# Mutations in a minibinder against Rus Holliday junction resolvase

Target, Rus Holliday junction resolvase: MITLPWPAKELSPNARVHWATKAKAVKVARKYGHTVALAAGYNNRTFSGYEGKLHLWIDYYAKTRNYPDADNCLSSSKGYFDGIADALVVNDRRFVYHPFVKDETFPGGRVVIRITKAAE

Starting binder: MIKVKVKANEDKEEARELIAELLERMFQRMEEEPSLTDSLLKSADEIEKFLYALDEDKYELELEIDLKNLKAKATIKRKQ

The two are predicted to dock like this:
């Protein structure tokens, strides 16, 4: 189970920021997703011998109930998913995304990701 | 806490949990002081080295993290 902070505001699809600022935010998000996935015990051996799809179950706990929809949440989190792919040493084309924007809030927001071989 | 040491002699899961907590604190520190972003990225590289070595169970490992300056140093020595 991988626990990450709410994505940086610069990564929102609605953000209007200079491209260099967004590129830096993406780089930071990718590195953080990579390192946190390793700390959760994910590496190049976790799915050794398996070449099928990897299902990402993503729970979004926004800081308020005025929260973005699932498409915006996924778009904001892409750097995290790239970092997880780096940790697993897999192509992100193997990922199947299952986003759930929860009614429960968390102070500052939170993203929780589980990875399975099956669609459940 | 300014400086923290993590040793991974016998309990890998405890070390991983502590590192995950320290990463959250490092990220929060960077958000408070964005000029430390490059230091964070370099420190993450050191933490990655530690975590990859942790999984191989052939090393004596220590990770030192300076939370104020967002600096990390991994010491990796092969077990006798």
């Amino acid at each position: 189970m991988i626990t990450l902070p709410w994505p940086a505001k610069e990564l929102s699809p609605n953000a209007r920021v200079h491209w260099a600022t967004k590129a830096k935010a993406v780089k930071v998000a990718r590195k953080y997703g990579h390192t946190v996935a390793l700390a959760a015990g994910y590496n190049n051996r976790t799915f050794s011998g398996y070449e099928g799809k990897l299902h990402l179950w993503i729970d979004y706990y926004a800081k308020t109930r005025n929260y973005p929809d699932a498409d915006n949440c996924l778009s904001s989190s892409k750097g995290y998913f790239d970092g997880i792919a780096d940790a697993l040493v897999v192509n992100d084309r193997r990922f199947v995304y299952h986003p759930f924007v929860k009614d429960e809030t968390f102070p500052g927001g939170r993203v929780v990701i589980r990875i399975t071989k099956a669609a459940e | 806490m300014i400086k923290v040491k993590v040793k991974a002699n016998e309990d890998k899961e405890e070390a991983r949990e502590l590192i995950a907590e320290l990463l959250e604190r490092m990220f929060q520190r960077m958000e408070e002081e964005p000029s430390l972003t490059d230091s964070l990225l370099k420190s993450a590289d050191e933490i990655e080295k530690f975590l990859y070595a942790l999984d191989e169970d052939k090393y004596e490992l220590e990770l030192e993290i300076d939370l104020k300056n967002l600096k990390a140093k991994a010491t990796i020595k092969r077990k006798q």

All structures and binding effects here come from computation, not from measurement.

## Round 1: R16M

Problem: The starting binder is the first reference, the design to beat. Its R16, on helix 1, rests against target A39. What does methionine do here?

Solution: The mutation is predicted to be strongly deleterious. M16 only grazes target A39. Arginine's longer reach or its charge may matter, though the contacts alone do not explain so large a loss.

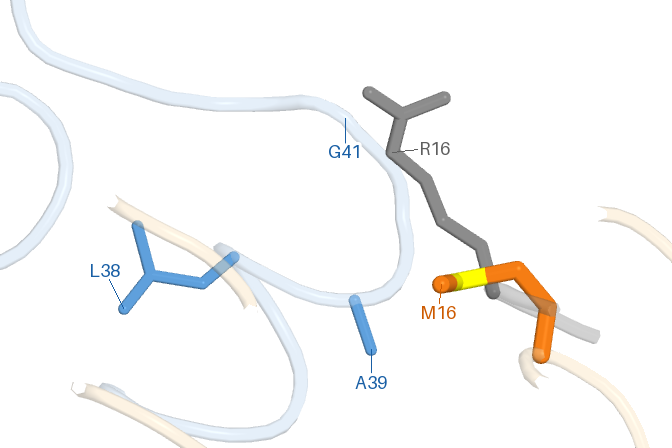
R16M beside target L38, A39 and G41, with the old side chain in gray, the new one in orange and target residues in blue. The close-ups each come from a single predicted structure, whose polar contacts are dashed; a bond that most other predictions lack is treated as absent in the text.

## Round 2: L51H

Problem: Binder L51, on helix 2, lies against target L38 and A39. How does histidine compare?

Solution: Predicted binding is far weaker, and the reference stands. H51 cannot be placed reliably, so its contacts are unknown. A polar ring is probably a poor match for these nonpolar target side chains.

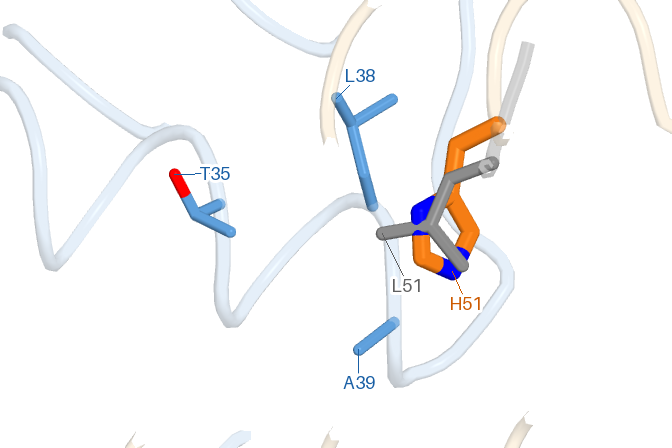
L51H with target T35, L38 and A39.

## Round 3: D55Q

Problem: On helix 2, binder D55 hydrogen-bonds to target N43. What follows from changing it to glutamine?

Solution: D55Q is predicted to be beneficial and enters the reference. Q55 lies against target N43 without the hydrogen bond. On helix 1, binder L23 gains packing and a backbone hydrogen bond with target Y32, while binder F27 trades target V28 for P5. A longer, neutral side chain may fit this target loop better. The L23 gains also appear with R16M, so they do not guarantee an improvement.

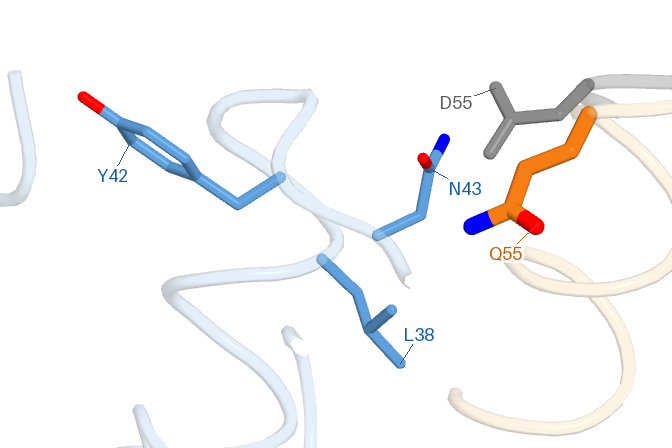
D55Q near target L38, Y42 and N43.

## Round 4: Y52M

Problem: Binder Y52, on helix 2, hydrogen-bonds to target H34 and leans on target L38. How does methionine fare?

Solution: The calculation strongly disfavors it, so Y52 stays. M52 only brushes target L38, and binder E48 also loses touch with that residue. Tyrosine probably does two jobs that methionine cannot match, supplying a broad ring for packing and a hydroxyl for hydrogen bonding.

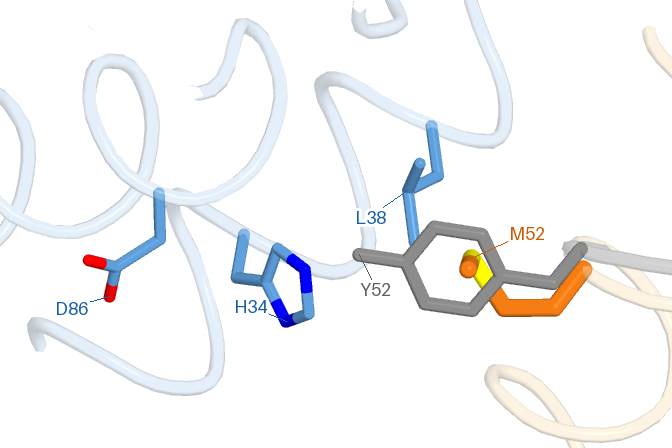
Y52M with target H34, L38 and D86.

## Round 5: D45Y

Problem: Binder D45, on helix 2, forms a salt bridge with target K31. What happens with tyrosine?

Solution: The variant is expected to be a much weaker binder and is set aside. The position of Y45 is uncertain. The likely cost is the exchange of a small acid, which complements the lysine's positive charge, for a bulky neutral ring.

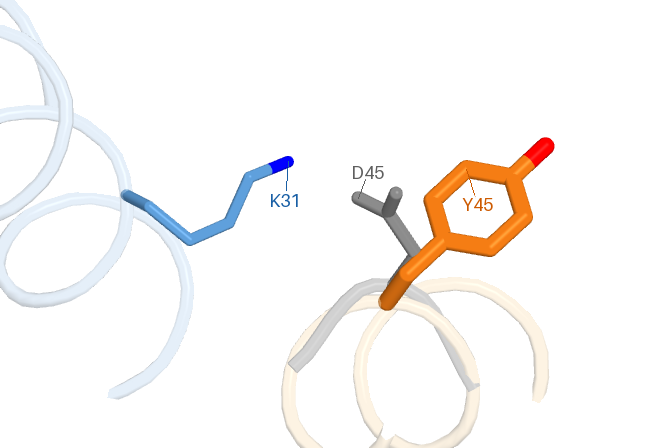
D45Y beside target K31.

## Round 6: E48Y

Problem: Binder E48, on helix 2, touches target K31, H34, T35 and L38, with a salt bridge to K31 and hydrogen bonds to H34 and T35. What is the effect of tyrosine?

Solution: E48Y is predicted to be severely damaging, leaving the reference unchanged. No dependable placement emerges for Y48. Its rigid ring may be unable to reproduce the fit of a slimmer, flexible polar side chain against the target helix.

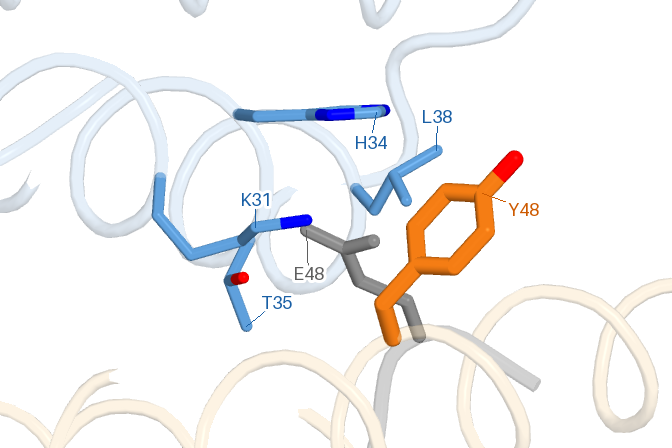
E48Y among target K31, H34, T35 and L38.

## Round 7: A44L

Problem: Binder A44, on helix 2, touches target K31. How does leucine change things?

Solution: The calculation favors A44L, which joins D55Q in the reference. L44 keeps target K31 and also reaches Y32 and T35, suggesting that it fills space alanine leaves empty. Binder F27 gains target V36. The improvement comes even though binder L23 loses its contacts with target Y32 and binder E56 loses a salt bridge to target R45.

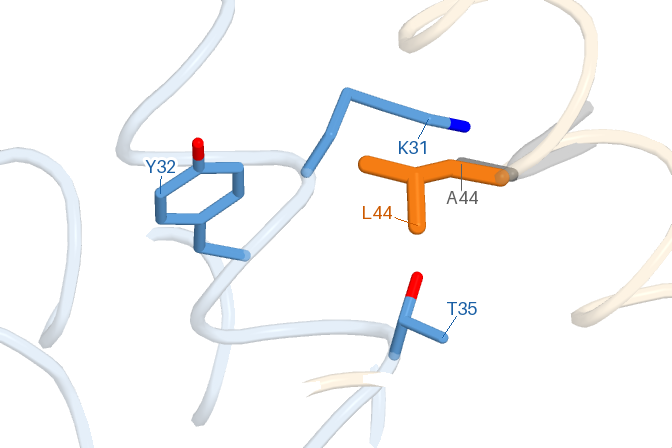
A44L with target K31, Y32 and T35.

## Round 8: E24D

Problem: On helix 1, binder E24 makes a salt bridge with target R110. What does shortening it to aspartate do?

Solution: The change is predicted to be neutral, and the reference keeps E24. D24 still pairs with target R110, probably because the long, flexible arginine accommodates either acid.

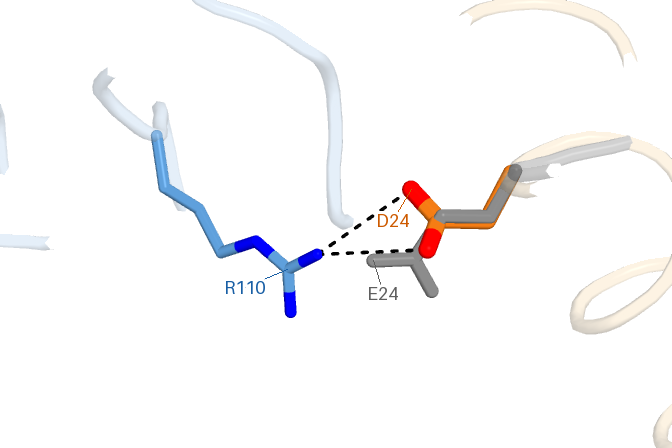
E24D beside target R110.

## Round 9: L40I

Problem: In the reference, L40 on binder helix 2 contacts target Y32. How does its isomer isoleucine compare?

Solution: Predicted binding is much weaker, so L40 remains. I40 has no consistent contact with the target. Binder E48 also loses its hydrogen bond and packing with target T35, and binder F27 loses target V36. Isoleucine branches closer to the backbone, which may alter how the helix sits.

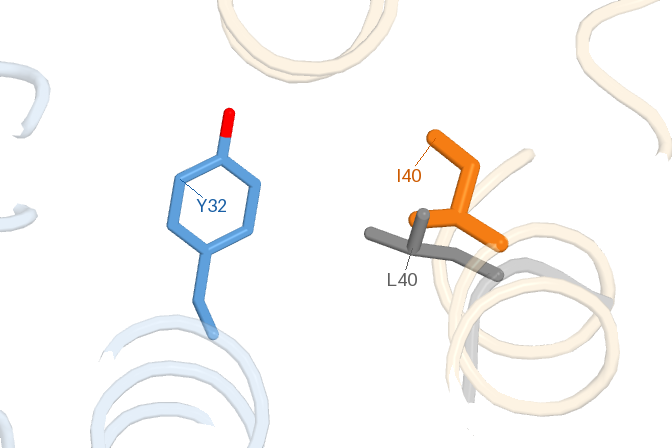
L40I beside target Y32.

## Round 10: L44F

Problem: Binder L44 sits against target K31, Y32 and T35. What results from placing phenylalanine there?

Solution: L44F is predicted to be highly deleterious and is dropped. F44 retains only target Y32. Binder L40 loses that same tyrosine, and the salt bridge from binder E24 to target R110 breaks. Since leucine outperforms both alanine and phenylalanine, the space seems suited to a medium aliphatic side chain.

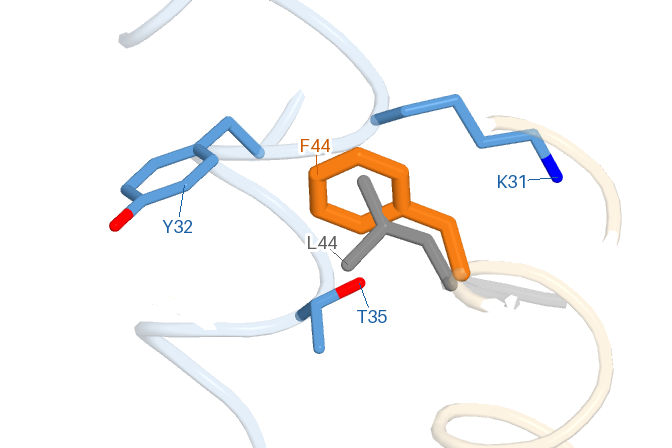
L44F with target K31, Y32 and T35.

## Round 11: E48Q

Problem: Binder E48 has a salt bridge to target K31, hydrogen bonds to target H34 and T35, and packing with those two and L38. What happens when its acid becomes glutamine's amide?

Solution: E48Q is predicted to be advantageous and joins A44L and D55Q in the reference. Q48 keeps the packing and the hydrogen bond to target T35, but gives up the salt bridge and the bond to H34. Binder D45 adds packing with target K31 and binder L23 regains target Y32, while binder F27 and L40 lose target V36 and Y32, respectively. Shape and hydrogen bonding seem to matter more than charge here, perhaps because D45 already pairs with the lysine.

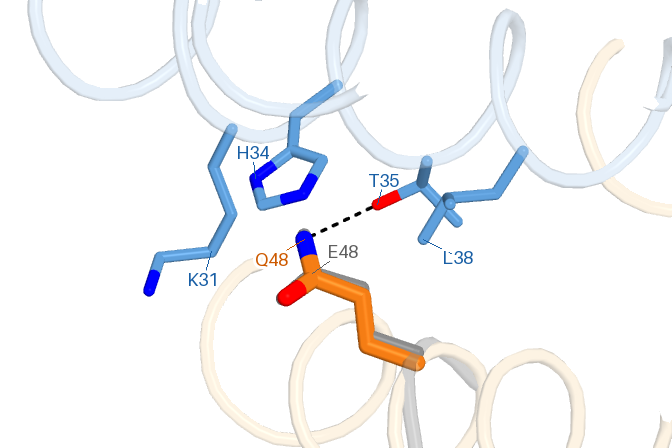
E48Q among target K31, H34, T35 and L38.

## Round 12: Q48A

Problem: Binder Q48 lies across target H34, T35 and L38 and hydrogen-bonds to T35. How does alanine fare?

Solution: Q48A is heavily disfavored by the calculation, so glutamine stays. A48 makes only glancing contact with those residues, and binder Y52 loses its hydrogen bond to target H34. A methyl group is probably too short to span the gap, and it offers no polar tip.

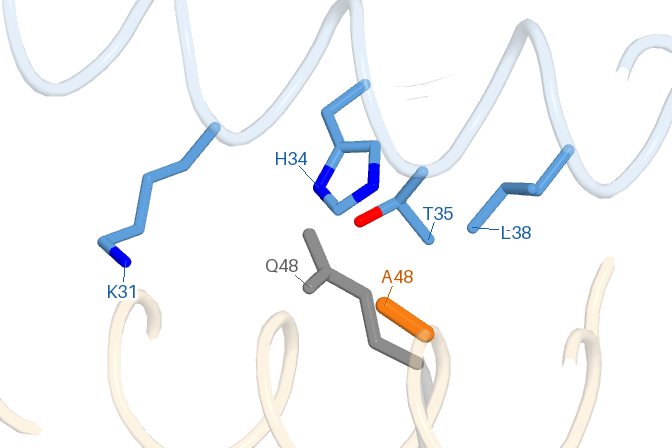
Q48A with target K31, H34, T35 and L38.

## Round 13: R16K

Problem: Binder R16 still rests against target A39. What does lysine, also positively charged, do in its place?

Solution: This variant is expected to be a far weaker binder, and R16 is retained. K16 makes no lasting target contact. Binder L23 loses target V36, and binder Q55 loses a backbone hydrogen bond with target R45. Together with R16M, this suggests that arginine's reach or its flat guanidinium group matters, and that charge alone is insufficient.

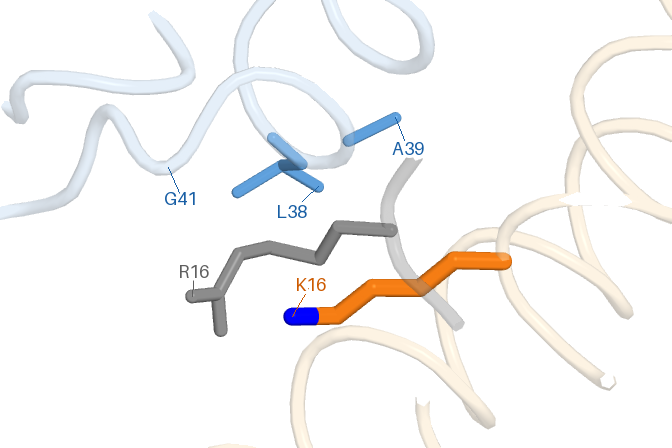
R16K near target L38, A39 and G41.

## Round 14: Q48Y

Problem: Binder Q48 contacts target H34, T35 and L38. What does tyrosine do at this position, now that the reference carries L44?

Solution: Tyrosine is again predicted to be very damaging, and the reference holds. Y48 touches target H34 and L38, but neither touches nor hydrogen-bonds to T35. Binder Y52 also loses its bond to target H34. Glutamate and glutamine both hydrogen-bond to target T35, which may be what separates them from tyrosine and alanine.

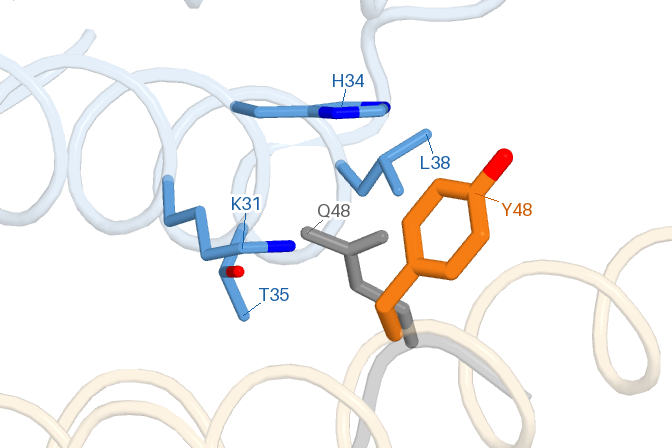
Q48Y among target K31, H34, T35 and L38.

## Round 15: L41M

Problem: Binder L41, on helix 2, nestles against target K27, V28 and K31. How does methionine compare?

Solution: L41M is predicted to be tolerated, with about the same binding, so the reference keeps leucine. M41 touches the same target residues. The valine and the lysines' hydrocarbon stems apparently accept either of these similarly sized nonpolar side chains.

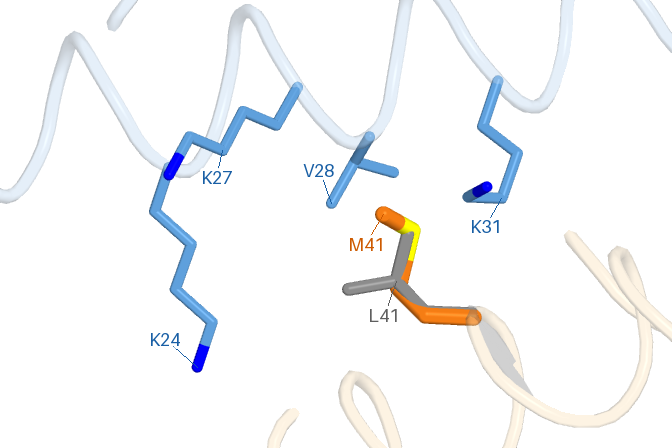
L41M with target K24, K27, V28 and K31.

## Round 16: L51F

Problem: Binder L51 meets target L38 and A39. What is the effect of phenylalanine?

Solution: Predicted binding is far weaker, and leucine stays. F51 still meets both residues, but binder R16, L23 and L41 lose target A39, V36 and K27, respectively. The larger ring may push the binder away from the target helix. With histidine also disfavored, the position seems to need leucine's shape as well as its nonpolar character.

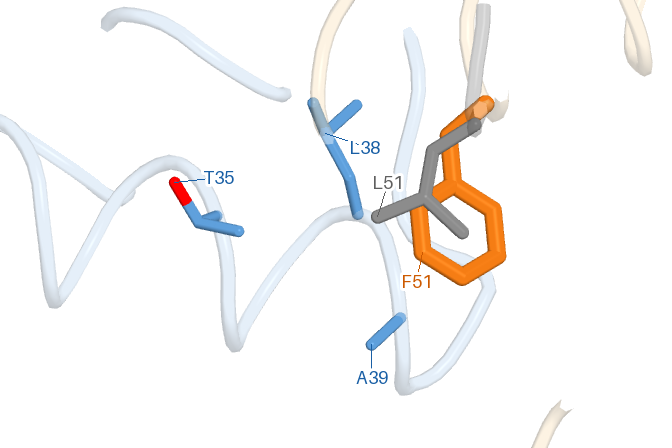
L51F with target T35, L38 and A39.

## The resulting design: A44L, E48Q and D55Q

The best design of the series carries these three mutations and is expected to be a far stronger binder than the start. Its interface is modelled with confidence.

Final binder: MIKVKVKANEDKEEARELIAELLERMFQRMEEEPSLTDSLLKSLDEIQKFLYALQEDKYELELEIDLKNLKAKATIKRKQ

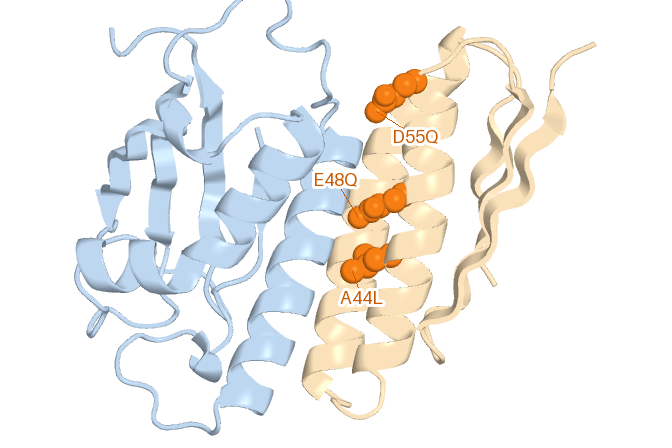
The final complex, with the target in pale blue, the binder in pale orange and the side chains changed by A44L, E48Q and D55Q as orange spheres.

## What this target wants from a binder

The predictions favor medium-sized nonpolar side chains on binder helix 2, laid along the target helix from K27 to A39: leucine at binder positions 40, 44 and 51, and leucine or methionine at 41. From helix 1, binder L23 and F27 add packing around target Y32, though neither is varied here.

Among the binder's polar residues, the calculations prefer glutamine at 48, hydrogen-bonded to target T35, and glutamine at 55, against target N43. They also favor keeping binder D45 paired with target K31, binder Y52 bonded to target H34, and binder R16 against target A39. Either acid serves at binder position 24, opposite target R110.

The predictions argue against aromatic rings at binder positions 44, 45, 48 and 51, and against alanine at 48 or methionine at 16 and 52. They also call for care with seemingly conservative mutations, since L40I and R16K preserve chemical class yet bring large predicted losses.